# Mutations at the interface of a nanobody and a bacterial phage-related protein

The nanobody covered a surface of the bacterial phage-related protein where loops, strands and part of a helix meet, presenting a mixture of hydrophobic, polar and charged side chains. All structures were predicted, and the binding outcomes rest on interface scores computed from them, with nothing measured.

Target sequence: MNRDIEYIAYQGEKFTIEWYFDEKKHSQSQEYYYSLNKDERIQLLKLLKRMGDAGIIHDKTKFRHEGDKIYAFKPKPDRFLCFFFEDRKIILTNAFRKKQDKLPLTEKEKALKVMDQYTSRVKTGDYYD

Starting nanobody (VHH): EVQLVESGGGLVQPGGSLRLSCAASGFTFSEYNMGWFRQAPGQEREFVALILWIGDITDYEDSAKGRFTISRDNAKNTVYLQMNSLKPEDTGVYFCAASKDMYPTDGDDDYWGQGTQVTVSS

Structure prediction before any mutation:
């Protein structure tokens, strides 16, 4: 098991924002981020910095609640789903390019599965080793 | 049934202080962001202060910074607004709001109280 996983996407004064890594050490959200061009990556980083440093993004076109404790960073046209966790953490679950206003059910289901997996693995001490 | 009940408003002289309270029921208070908004006659409702559910993270409109303090007590399901150094332009009806989004709006998933009047006048 590789103990050098770089969980942190951004570490700010108000929140630490992390990529989720599965048991095979893969992060769909991080891999999606690296598939973006430079300008698209900068757009996400601006939102992560604002959330991490200030703890609040007022504009619902940039950050919003998607139900069931799932939230989204919205660096148009991409979406990075996430949830809030203890110790001022935000966990990025999965990302996709949205072509319609409504969140695809399959993407929300993926985020919910990640939230359950993350929470369980942290609770048993099997995540950050 | 969801209820947000504001109290603590009143008439105060400029430079005075008031403490508003908002007692919440009917939802899991500890999972909601709480905010205060105010509305002067003939004006749109405007943001005053916000406190997130996940700690002591707060936000204020510019004129409230340094004068107002928002706080919450999850054991009492209550959010407070301590208002110091009050000015006539602070006059209005103050509403408590709850949302799972960063900012409460008039959307279906947000809750609003009935408001409490604050009047700052000599």
């Amino acid at each position: 098991m590789n103990r050098d996983i770089e969980y942190i996407a951004y570490q700010g004064e108000k929140f630490t924002i992390e990529w989720y890594f599965d048991e095979k050490k893969h992060s769909q959200s991080q891999e999606y981020y690296y598939s973006l061009n430079k300008d698209e990556r900068i757009q996400l980083l601006k939102l992560l910095k604002r959330m991490g440093d200030a703890g609040i993004i007022h504009d619902k076109t940039k950050f919003r609640h998607e139900g069931d404790k799932i939230y989204a960073f919205k660096p148009k046209p991409d979406r990075f789903l996430c949830f809030f966790f203890e110790d001022r953490k935000i966990i990025l679950t999965n990302a996709f390019r949205k072509k319609q206003d409504k969140l695809p059910l399959t993407e929300k289901e993926k985020a919910l599965k990640v939230m359950d997996q993350y929470t369980s693995r942290v609770k048993t001490g099997d995540y950050y080793d | 049934e969801v209820q947000l009940v504001e109290s603590g408003g009143g008439l105060v002289q400029p430079g005075g202080s008031l403490r508003l309270s908002c007692a919440a029921s009917g939802f899991t208070f500890s999972e909601y962001n709480m905010g205060w908004f105010r509305q002067a006659p003939g004006q749109e409702r405007e943001f005053v202060a916000l406190i997130l559910w996940i700690g002591d993270i707060t936000d204020y409109e510019d004129s409230a910074k340094g004068r107002f303090t928002i706080s919450r007590d999850n054991a009492k399901n209550t959010v407070y607004l301590q208002m110091n150094s009050l000015k006539p332009e602070d006059t209005g009806v103050y509403f408590c709001a709850a949302s799972k989004d960063m900012y409460p709006t008039d959307g279906d998933d947000d809750y609003w109280g009935q408001g409490t009047q604050v009047t700052v006048s000599s």

Residues are numbered sequentially along each chain, without an antibody numbering scheme. Each trial was made on the best design so far and compared with it.

## Trial 1: E31Q + K100D

E31Q + K100D was predicted to impair binding and was dropped. Binder Glu31 in CDR1 had formed a salt bridge with target Lys69, while binder Lys100 in CDR3 lay against target His65 and hydrogen-bonded through its backbone to target Tyr71. The variant could not be placed reliably, and either the neutralized acid or the reversed charge may have been responsible.

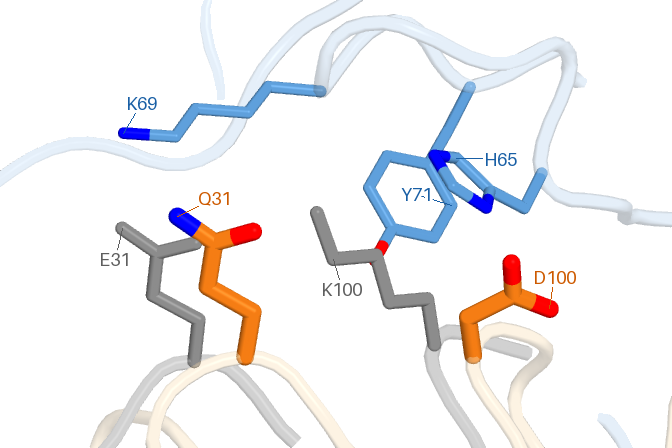
E31Q + K100D is shown near target His65, Lys69 and Tyr71, with old side chains gray, new ones orange and target residues blue. The close-ups each come from a single predicted structure, whose polar contacts are dashed; the text counts only contacts that most of the models share.

## Trial 2: M102K

With M102K, predicted affinity decreased sharply. Binder Met102 in CDR3 had nestled among target Met51, Ile56, Ile57, Phe63 and Phe84. No dependable pose emerged for the variant, but burying a charge among these hydrophobic residues would probably be costly.

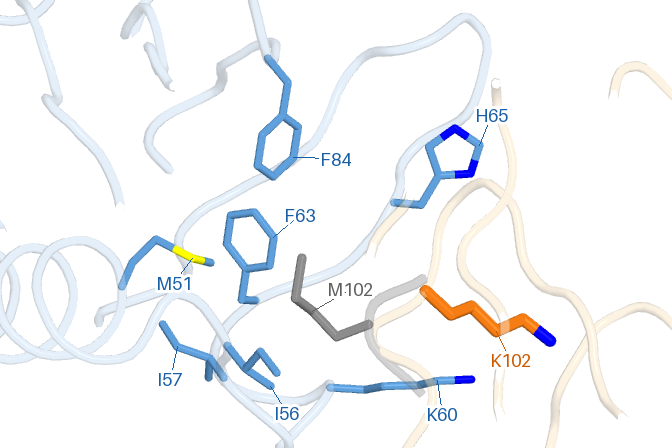
M102K is overlaid on the earlier pose beside target Met51, Ile56, Ile57, Phe63 and Phe84.

## Trial 3: D59M

D59M was inferior by the score. Binder Asp59 in CDR2 had rested on target Ile56 and hydrogen-bonded to target His58. Methionine would be a poor substitute in that bond, although the variant's placement was too uncertain to confirm this.

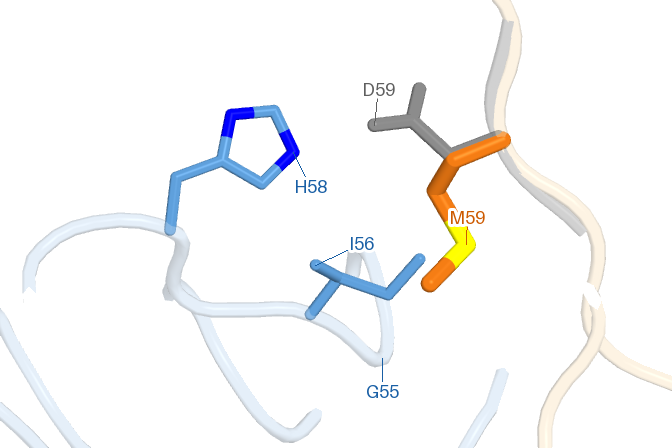
D59M is superimposed on the earlier pose near target Gly55, Ile56 and His58.

## Trial 4: M102P

M102P was predicted to destabilize the complex, so methionine stayed. The new contacts could not be established. Proline may have reached less far toward target Met51 and Phe63, or restricted the backbone of CDR3.

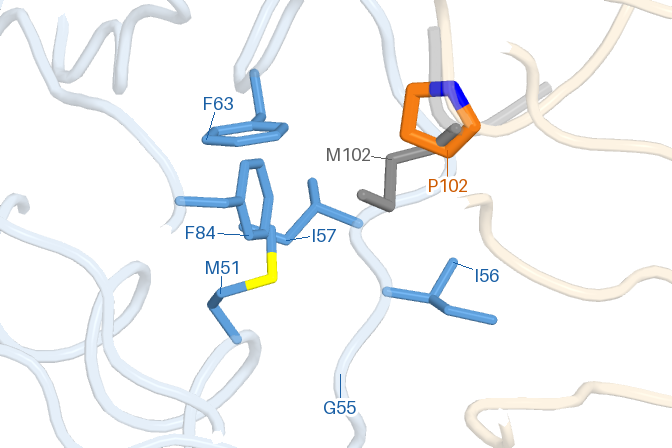
M102P is shown among target Met51, Ile56, Ile57, Phe63 and Phe84.

## Trial 5: L52Y + D56P

Predicted affinity decreased with L52Y + D56P, leaving the starting design in place. In the binder's CDR2, Leu52 had contacted target Phe15 and Ile56, and Asp56 had formed a salt bridge with target Arg88. The model was unreliable, and the effects of added bulk, lost charge and a stiffer loop could not be separated.

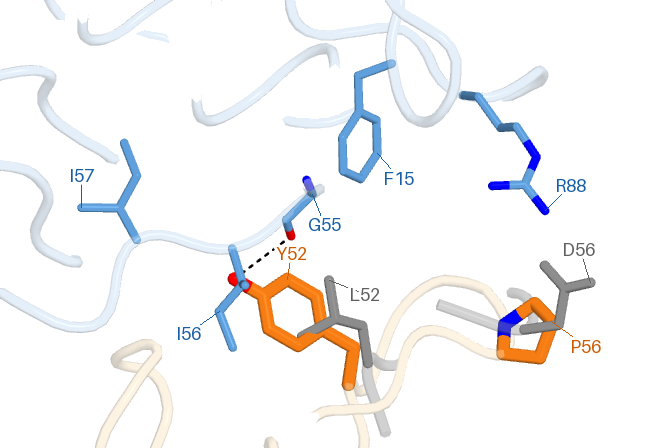
L52Y + D56P appears with target Phe15, Gly55, Ile56, Ile57 and Arg88.

## Trial 6: G55A + D56N

G55A + D56N was predicted to improve binding and was carried forward. In CDR2, binder Gly55 had lacked a stable contact, whereas Ala55 grazed target Asp87. Binder Asn56 gave up the salt bridge to target Arg88 and found no steady partner. Elsewhere, binder Ile54 gained contact with target Asp87, and binder Asp110 formed a salt bridge with target Lys60. Removing a negative charge near target Asp87 may have helped the loop settle, but neither mutation was tested alone.

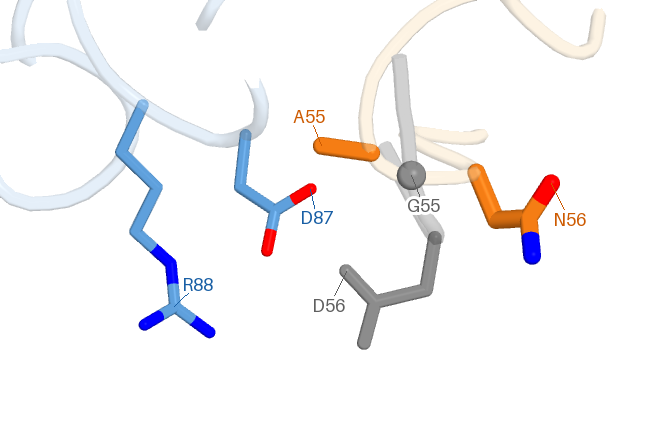
G55A + D56N is shown beside target Asp87 and Arg88.

## Trial 7: M102Q

M102Q was superior by the score and was retained. Like methionine, binder Gln102 packed against target Met51, Ile56 and Phe63. It exchanged packing on target Ile57 for hydrogen bonds to the backbone of target Gly55 and Ile57, while the binder's own Ile57 lost contact with target Lys14. This hydrophobic pocket thus also offered polar backbone groups, which a neutral amide of about methionine's length could apparently satisfy.

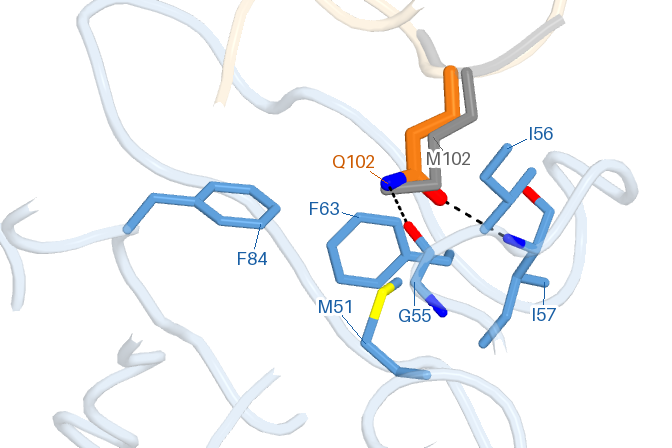
M102Q is shown among target Met51, Gly55, Ile56, Ile57 and Phe63.

## Trial 8: A55K + Q102T

A55K + Q102T was predicted to destabilize the complex severely and was discarded. Binder Lys55 lost alanine's light contact with target Asp87. Binder Thr102 still met target Ile56 and bonded to the target Ile57 backbone, but no longer engaged target Met51, Phe63 or Gly55. Threonine was probably too short for the pocket, though the lysine may share the blame.

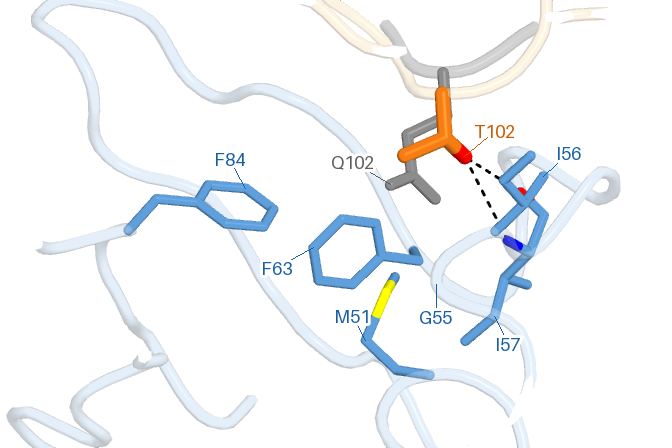
Q102T appears with target Met51, Gly55, Ile56, Ile57 and Phe63.

## Trial 9: L52Y

On its own, L52Y was far inferior by the score. Binder Leu52 had been lying against target Ile56. The tyrosine variant yielded no trustworthy pose, possibly because its larger ring and hydroxyl did not fit the space leucine occupied.

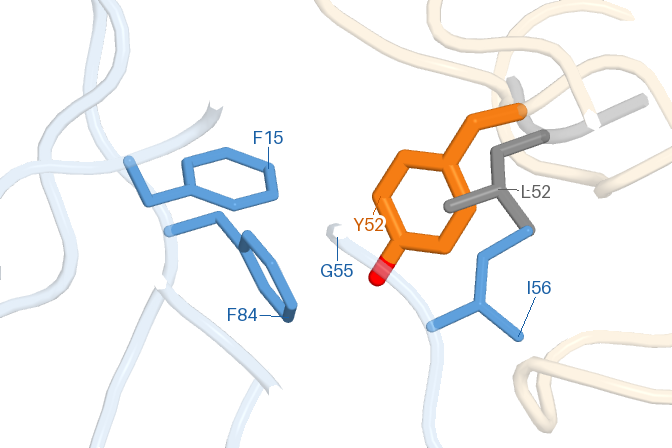
L52Y is shown near target Phe15, Gly55, Ile56 and Phe84.

## Trial 10: Q102P

Q102P brought a large decrease in predicted affinity, and glutamine was kept. The binding geometry was unresolved, but proline lacks the side-chain amide and backbone NH available to binder Gln102. It presumably could not preserve the hydrogen bonds to target Gly55 and Ile57.

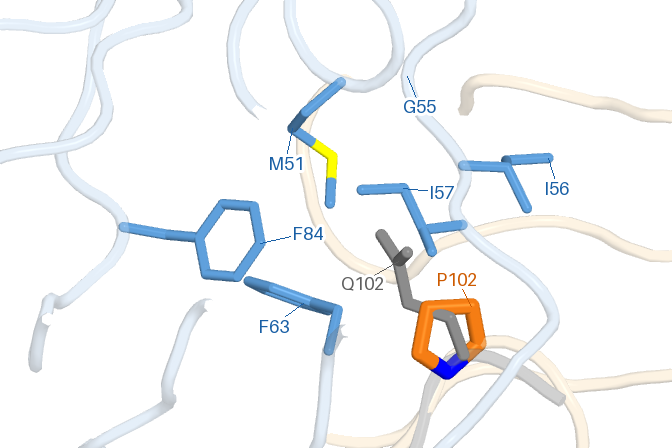
Q102P is shown among target Met51, Gly55, Ile56, Ile57 and Phe63.

## Trial 11: K100R + G107D

Predicted affinity increased with K100R + G107D, and both CDR3 mutations were adopted. Binder Arg100 preserved lysine's contacts with target His65 and Tyr71 and added a hydrogen bond to the backbone of target Asp68. Where binder Gly107 had no lasting partner, Asp107 formed salt bridges with target Lys60 and Arg64. Binder Ile57 also regained contact with target Lys14. Arginine's reach and aspartate's complementary charge could each have contributed.

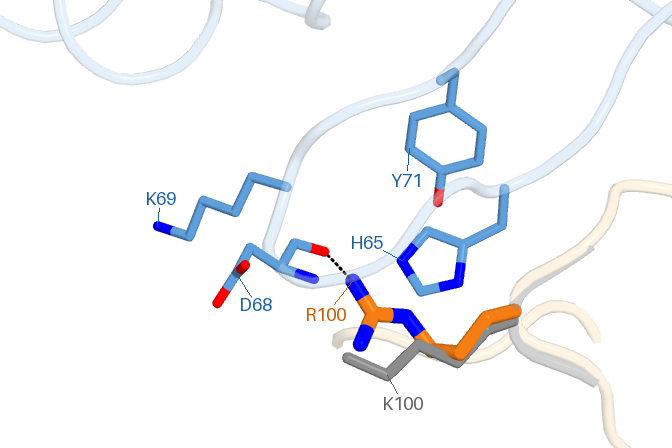
K100R is shown beside target His65, Asp68, Lys69 and Tyr71.

## Trial 12: E31D

E31D left predicted affinity essentially unchanged and was not adopted. By this stage binder Glu31 only brushed target Lys69, and the shorter Asp31 made no consistent contact. Binder Ile57 again parted from target Lys14. Both contacts therefore seemed marginal.

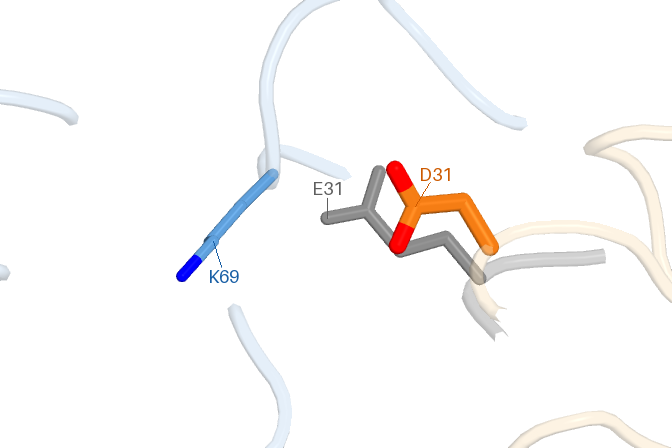
E31D is shown with target Lys69.

## Trial 13: N33T

N33T was predicted to stabilize the complex and joined the best design so far. Neither asparagine nor threonine at this CDR1 position touched the target steadily, so direct contacts did not explain the gain. Binder Trp53 newly met target Tyr71, and binder Ala55 replaced binder Ile54 against target Phe15, suggesting an indirect adjustment of CDR2.

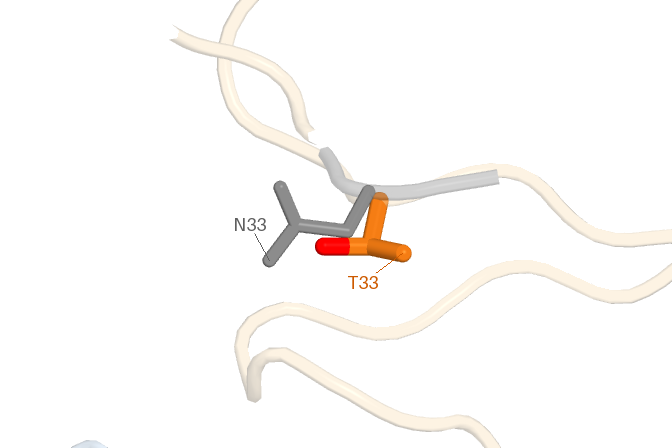
N33T is shown with no target residue close enough to be drawn.

## Trial 14: R100D + T105I

R100D + T105I was predicted to impair binding greatly and was rejected. Binder Asp100 retained the contacts with target His65 and Tyr71 but lost the bond to the target Asp68 backbone. Also in CDR3, binder Ile105 lay against target Lys60 without threonine's hydrogen bond, and binder Asp107 lost its salt bridge to target Arg64. The thinner polar network probably explained the decline, with each mutation's share unknown.

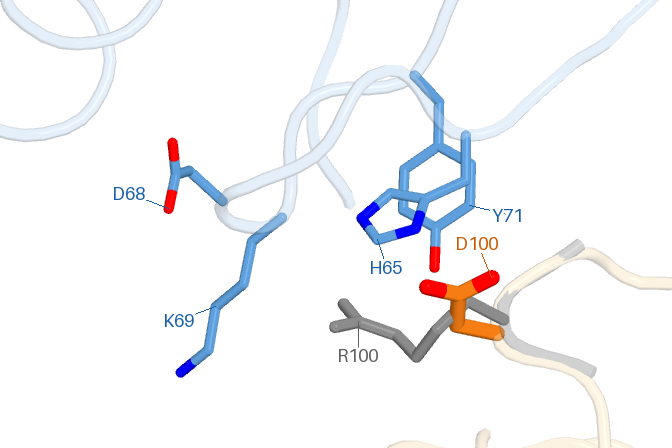
R100D appears beside target His65, Asp68, Lys69 and Tyr71.

## Trial 15: W53R + Q102P

W53R + Q102P was markedly inferior by the score and was set aside. Binder Trp53 in CDR2 had rested against target Tyr71 and Phe84, while binder Gln102 occupied the pocket at target Met51. No reliable complex was obtained. Because Q102P alone had already caused a large predicted loss, the effect of W53R remained unclear.

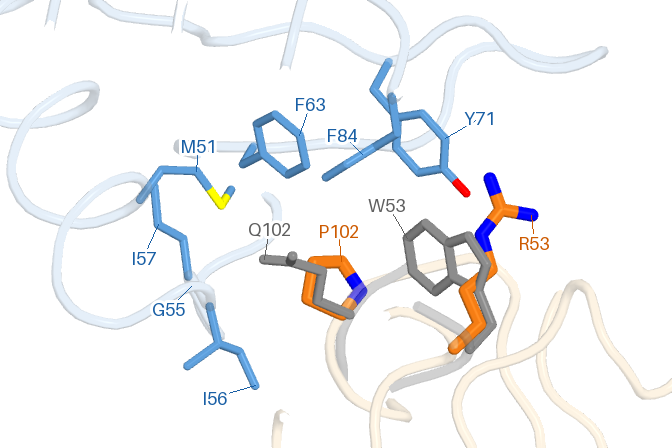
W53R + Q102P is overlaid on the earlier pose near target Met51, Ile56, Phe63, Tyr71 and Phe84.

## The final design and the target's preferences

The best design overall, from trial 13, carried N33T + G55A + D56N + K100R + M102Q + G107D. It was far superior to the start by the score, and its interface was predicted with confidence.

Final sequence: EVQLVESGGGLVQPGGSLRLSCAASGFTFSEYTMGWFRQAPGQEREFVALILWIANITDYEDSAKGRFTISRDNAKNTVYLQMNSLKPEDTGVYFCAASRDQYPTDDDDDYWGQGTQVTVSS

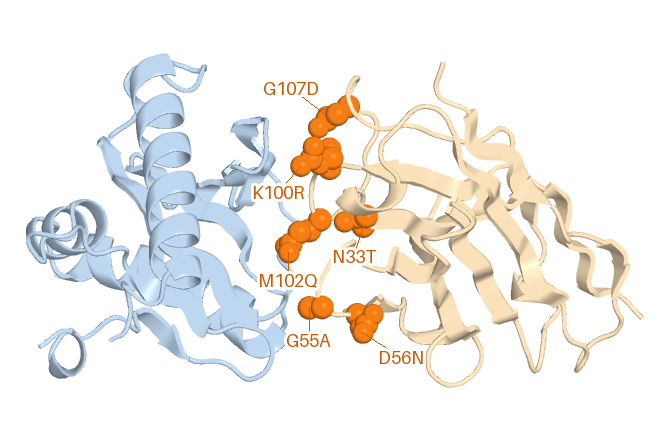
The final complex is shown with the target pale blue, the binder pale orange and side chains that differ from the start as orange spheres.

The predictions favored a long, neutral hydrogen-bond donor at binder position 102, able to pack against target Met51, Ile56 and Phe63 while reaching the backbone of target Gly55 and Ile57. Glutamine surpassed methionine. Lysine and proline were disfavored, as was threonine in a paired trial.

Elsewhere in CDR3, the favored designs met target Lys60 and Arg64 with acidic residues, binder Asp101 and Asp107, while binder Asp110 and the polar Thr105 also engaged that lysine. Binder Arg100 reached target His65 and Asp68, and both pairs that placed aspartate at this position fared worse.

In CDR2, the models favored hydrophobic contact: binder Leu52 on target Ile56, and binder Trp53, Ile54, Ala55 and Ile57 across target Phe15, Tyr71 and Phe84. They argued against enlarging binder Leu52 to tyrosine, and against trading binder Asp59, the hydrogen-bond partner of target His58, for a nonpolar methionine.